Scientist: A lone tryptophan sits on a strand near the end of our target, the phosphohistidine phosphatase SixA from Cellvibrionaceae.

The target sequence is: MELFVLRHGHAEAEASSDSLRPLSATGAKEIAEIYSKCSDSLANVELILVSPYVRAQQTLSTLTDLSPHLQNVPQQTTTLLVPGASSMAIIDYLYTQATECSVGSILLVSHQPLVGTLVDSLCNLDPGCYRMGTAAMASIDADVVAAGCAELRWLRHP

The starting antibody Fv is: VH: EVQLVESGGGLVQPGGSLRLSCAASGFSDTYLRMHWVRQAPGKGLEWVAYILGDADIRSYADSVKGRFTISADTSKNTAYLQMNSLRAEDTAVYYCARRGERERGRRRQPGRRGFGYWGQGTLVTVSS VL: DIQMTQSPSSLSASVGDRVTITCRASQSILFLLAWYQQKPGKAPKLLIYSASNLQSGVPSRFSGSRSGTDFTLTISSLQPEDFATYYCQQNFYRHKTFGQGTKVEIK

Colleague: Every structure and binding change here comes from a computational model judging predicted interfaces, not from measurement. HC and LC mark the antibody's heavy and light chains, each numbered sequentially; residues without either label are the target's. The parent sequence is the best design so far.

Scientist: Suppose HC Y31→G is introduced. What happens to binding?

Colleague: It is predicted to improve, so the glycine is carried forward. The starting design has no reliable pose, and this CDR-H1 glycine makes no lasting contact. Removing the ring may relieve crowding or free the backbone.

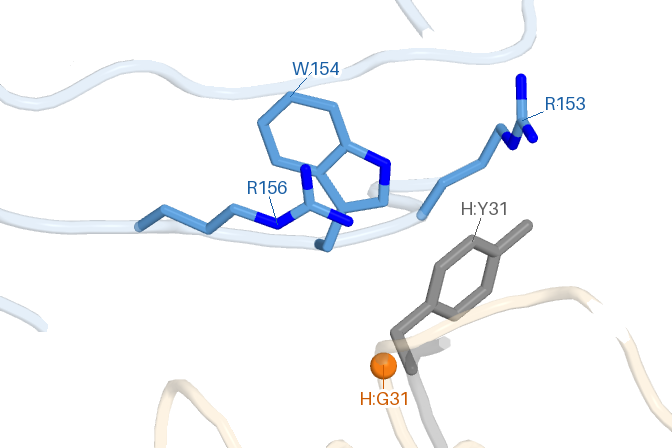
HC Y31→G near R153, W154 and R156, with the old side chain gray, the new residue orange and target residues blue. Here and below, any dashes link polar atoms that lie close in one sampled model; the text counts only contacts that most of the models share.

Scientist: Does LC F31→L bind less well than the parent sequence?

Colleague: Yes, less well in the prediction. The CDR-L1 phenylalanine rests against D143 and V144, whereas the leucine variant cannot be placed confidently. That patch may need a broad, flat ring.

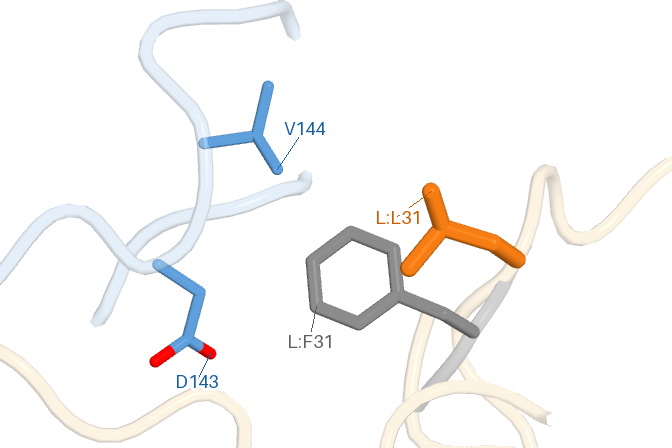
LC F31→L beside D143 and V144.

Scientist: Is HC D54→N worth synthesizing for tighter binding?

Colleague: No, it is predicted to bind worse. The CDR-H2 aspartate lies against W154, and with asparagine the pose becomes uncertain. Their sizes are similar, which points to charge or hydrogen bonding.

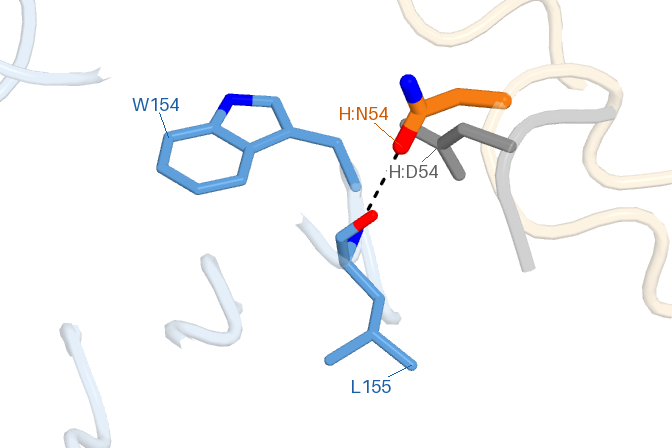
HC D54→N beside W154 and L155.

Scientist: Does HC G31→Q leave binding unchanged?

Colleague: No, predicted binding goes down. Glycine has no stable contact to lose, yet glutamine leaves the pose unresolved. As with tyrosine, a side chain may get in the way.

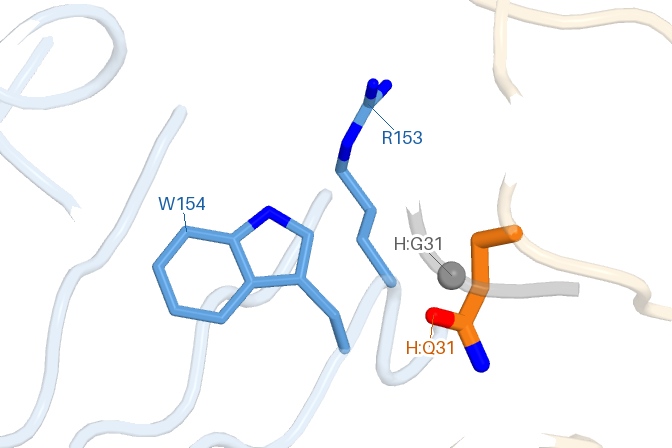
HC G31→Q near R153 and W154.

Scientist: How does HC R99→N change affinity?

Colleague: It raises predicted affinity, and we keep it. This CDR-H3 position trades salt bridges to D141 and E151 for a light touch on E151, and HC R33 loses its E151 bridge too. Meanwhile HC R102 settles against M1 and D141, and HC R112 hydrogen-bonds to the C123 backbone. Loop rearrangement may outweigh the losses.

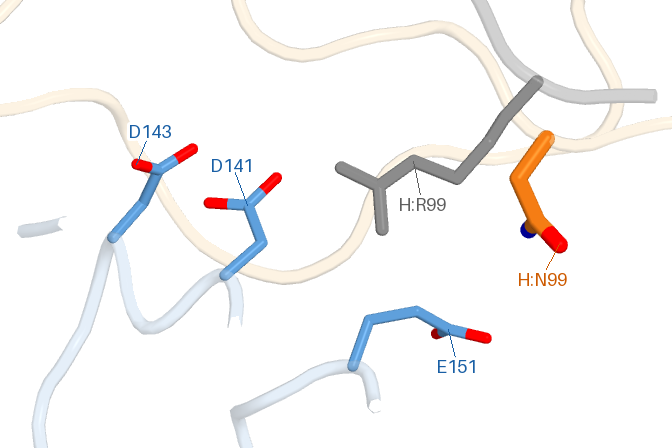
HC R99→N near D141, D143 and E151.

Scientist: If we swap in HC I57→W, does the binder hold on any differently?

Colleague: Yes, its modelled hold is far weaker. The CDR-H2 isoleucine sits against Y130, while tryptophan yields no dependable pose. The indole is plausibly too bulky.

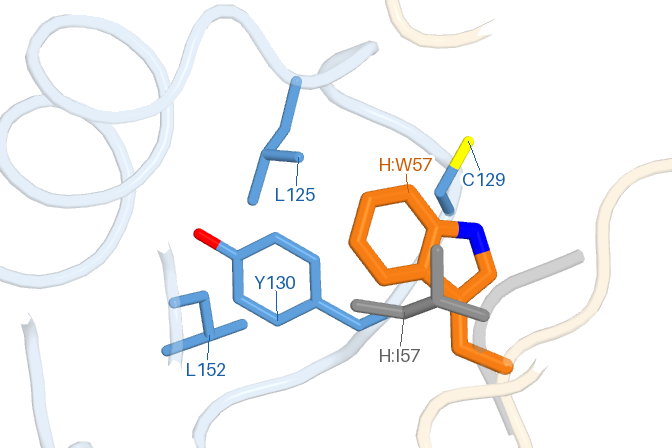
HC I57→W among L125, C129, Y130 and L152.

Scientist: Suppose we introduce LC L30→R. What happens?

Colleague: Little change is predicted, so the parent sequence stays. Leucine in CDR-L1 grazes A147 and C149; arginine hydrogen-bonds to the A147 backbone. HC R33 regains its E151 bridge, but HC R112 leaves C149, so the effects may cancel.

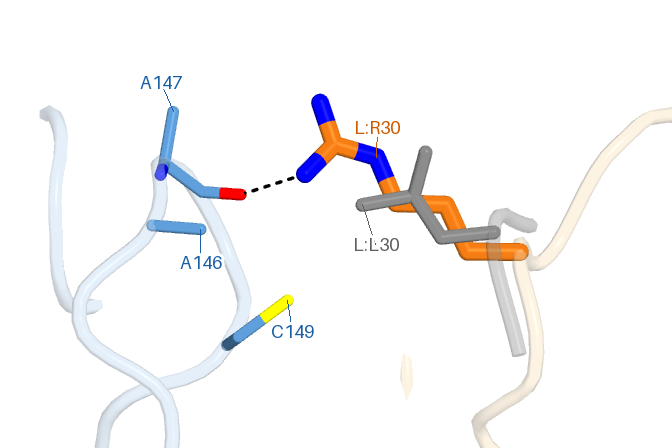
LC L30→R near A146, A147 and C149.

Scientist: Does HC T30→D with HC I57→L bind less well than the parent sequence?

Colleague: No, it is predicted to bind better, and both are kept. In CDR-H1, threonine's hydrogen bond to R156 gives way to aspartate's faint contacts with R153, W154 and R156, a basic patch that may suit an acid. Leucine shifts the CDR-H2 packing from Y130 to hydrophobic L125 and C129. HC D54 also gains packing and a backbone hydrogen bond at L155. Neither substitution can take sole credit.

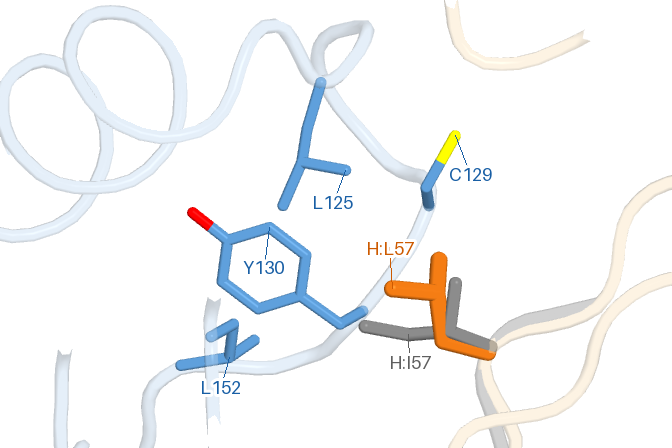
HC I57→L among L125, C129, Y130 and L152.

Scientist: Is HC L32→P with HC G111→V worth synthesizing?

Colleague: No, computed binding is far worse. Neither residue at HC 32 makes steady contact. In CDR-H3, glycine skims D141, D143 and E151, while valine presses on D141 and bonds to D143 through its own backbone. However, HC D54 loses L155 and HC R112 loses C123. Either substitution could distort its loop by restricting the backbone.

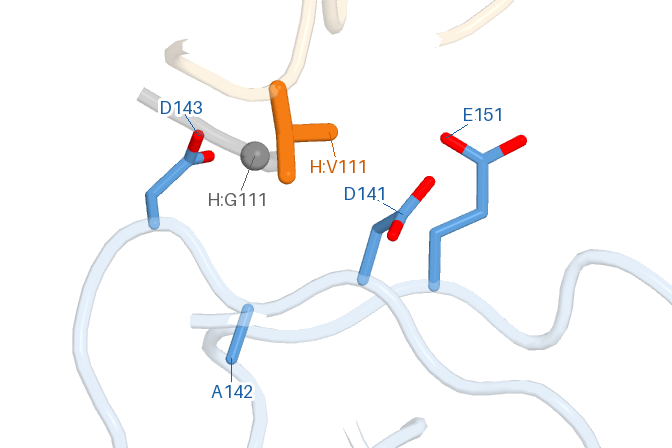
HC G111→V near D141, A142, D143 and E151.

Scientist: Does LC F92→Y leave binding unchanged?

Colleague: Yes, essentially unchanged in the model, so it is not adopted. Both CDR-L3 residues lie against G148 and use their backbone to hydrogen-bond to N124. The hydroxyl appears to add nothing.

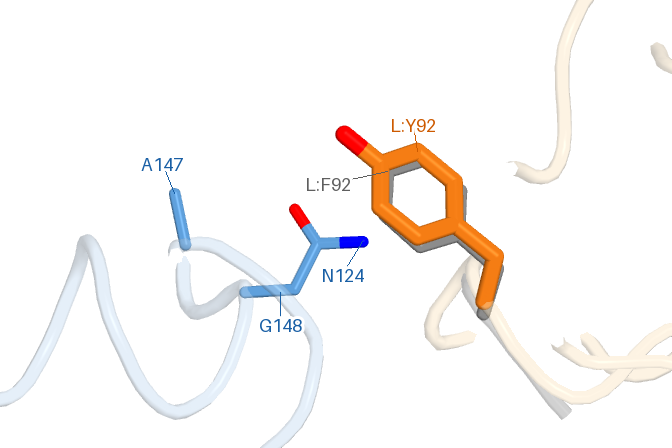
LC F92→Y near N124, A147 and G148.

Scientist: How do HC R104→Y, HC R112→T and LC Y93→R together change affinity?

Colleague: They are expected to lower it. HC 104 exchanges a salt bridge with E2 for a brush with N44. HC 112 gives up C149 packing and hydrogen bonds to the C123, G148 and A150 backbones, and only grazes E151. LC 93 turns a faint N124 contact into a hydrogen bond, apparently too little compensation.

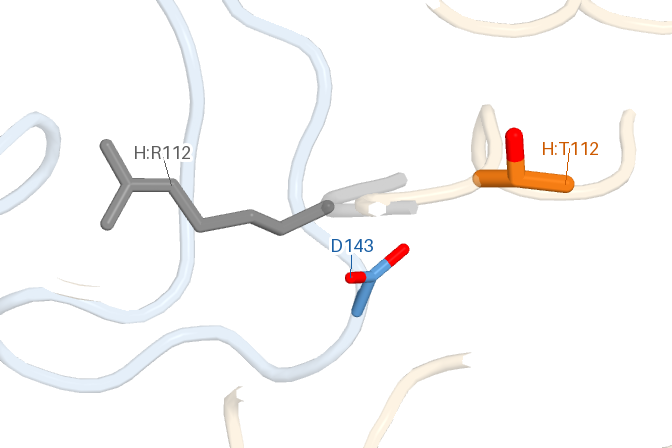
HC R112→T near D143, with the old binder laid onto the new pose.

Scientist: If we swap in HC L57→E, HC R106→K and HC R112→L, does the hold change?

Colleague: Yes, it weakens greatly in the prediction, and no reliable pose remains. HC R106 has no lasting contact to lose. Glutamate puts charge where leucine meets L125 and C129, and a leucine side chain at HC 112 cannot donate arginine's hydrogen bonds. Both could hurt, but this step cannot separate them.

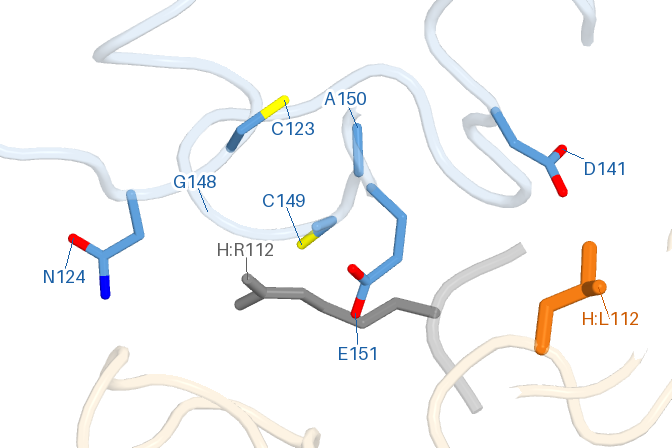
HC R112→L laid onto the earlier pose, near C123, G148, C149 and A150.

Scientist: Suppose HC G31→Q goes into the current parent sequence. What happens?

Colleague: Predicted binding weakens. Glycine now shares a backbone-to-backbone hydrogen bond with R153. Glutamine leans on W154 instead, and HC D54 loses its L155 packing, although HC D30 gains a salt bridge to R153. Glycine probably lets the backbones approach more closely.

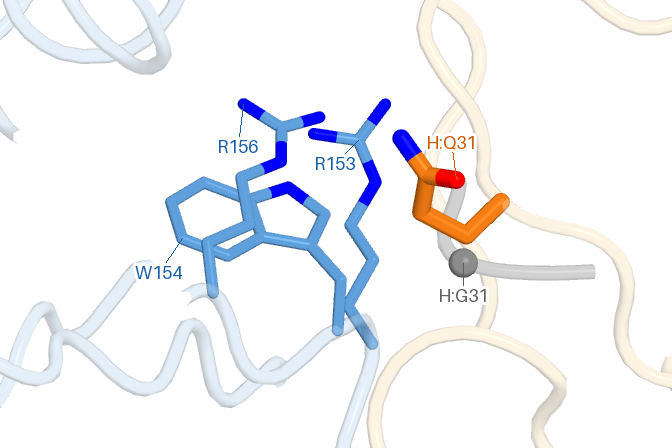
HC G31→Q near R153, W154 and R156.

Scientist: Does combining HC N99→R, HC R107→P and LC F92→Y bind less well than the parent sequence?

Colleague: No, modelled binding improves, and all are kept. The restored arginine replaces a hydrogen bond to E151 with salt bridges to D141, D143 and E151. At HC 107, previously without steady contact, proline meets G104. LC 92 keeps its contacts and is neutral alone, pointing to the CDR-H3 pair. HC R108 and HC R113 gain bonds to the S102 and G148 backbones, respectively, while HC R112 loses those to C123 and A150. Since removing HC R99 helps earlier, its value may depend on its surroundings.

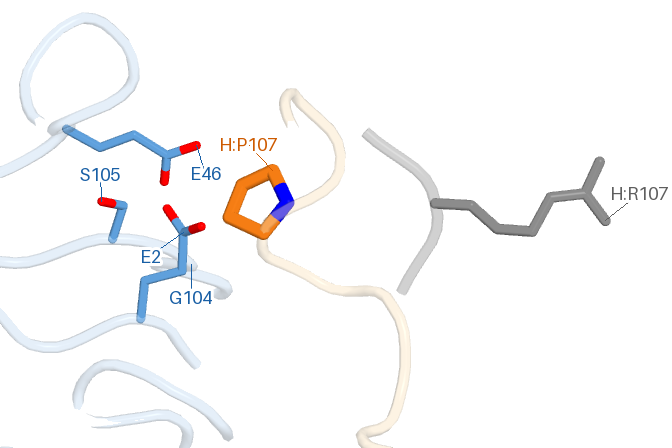
HC R107→P near E2, E46, G104 and S105, with the old binder laid onto the new pose.

Scientist: Which design is best overall?

Colleague: That one, predicted to bind far better than the start. It carries HC T30→D, HC Y31→G, HC I57→L, HC R107→P and LC F92→Y.

Its sequence is: VH: EVQLVESGGGLVQPGGSLRLSCAASGFSDDGLRMHWVRQAPGKGLEWVAYILGDADLRSYADSVKGRFTISADTSKNTAYLQMNSLRAEDTAVYYCARRGERERGRPRQPGRRGFGYWGQGTLVTVSS VL: DIQMTQSPSSLSASVGDRVTITCRASQSILFLLAWYQQKPGKAPKLLIYSASNLQSGVPSRFSGSRSGTDFTLTISSLQPEDFATYYCQQNYYRHKTFGQGTKVEIK

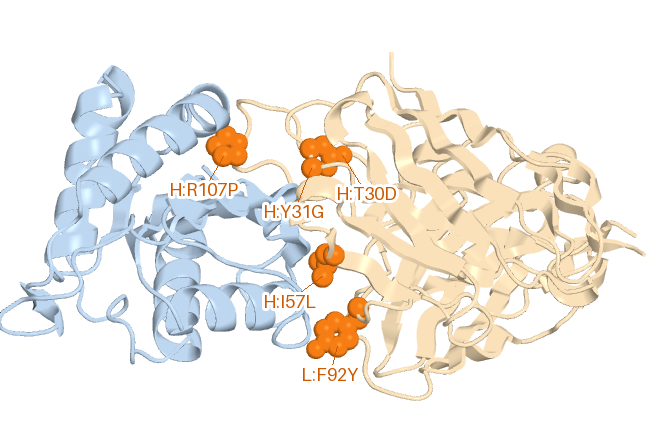
The final complex, with the target pale blue, the binder pale orange and side chains differing from the start as orange spheres.

Scientist: So what does this target want?

Colleague: The predictions favor a close approach to the strand around W154: glycine at HC 31 against R153, aspartate at HC 29 pairing with R156, and aspartate at HC 54 reaching L155. They favor arginines at HC 33, 102 and 113, and conditionally HC 99, facing acidic D141, D143 and E151. Packing comes from leucine at HC 57 on L125 and C129, phenylalanine at LC 31 on V144 and C149, and an aromatic at LC 92 on G148.

They disfavor larger residues at HC 31, tryptophan at HC 57, asparagine at HC 54 and leucine at LC 31. Charging HC 57, replacing HC R112, or stiffening HC 32 and 111 also looks risky, though that evidence comes only from combined substitutions.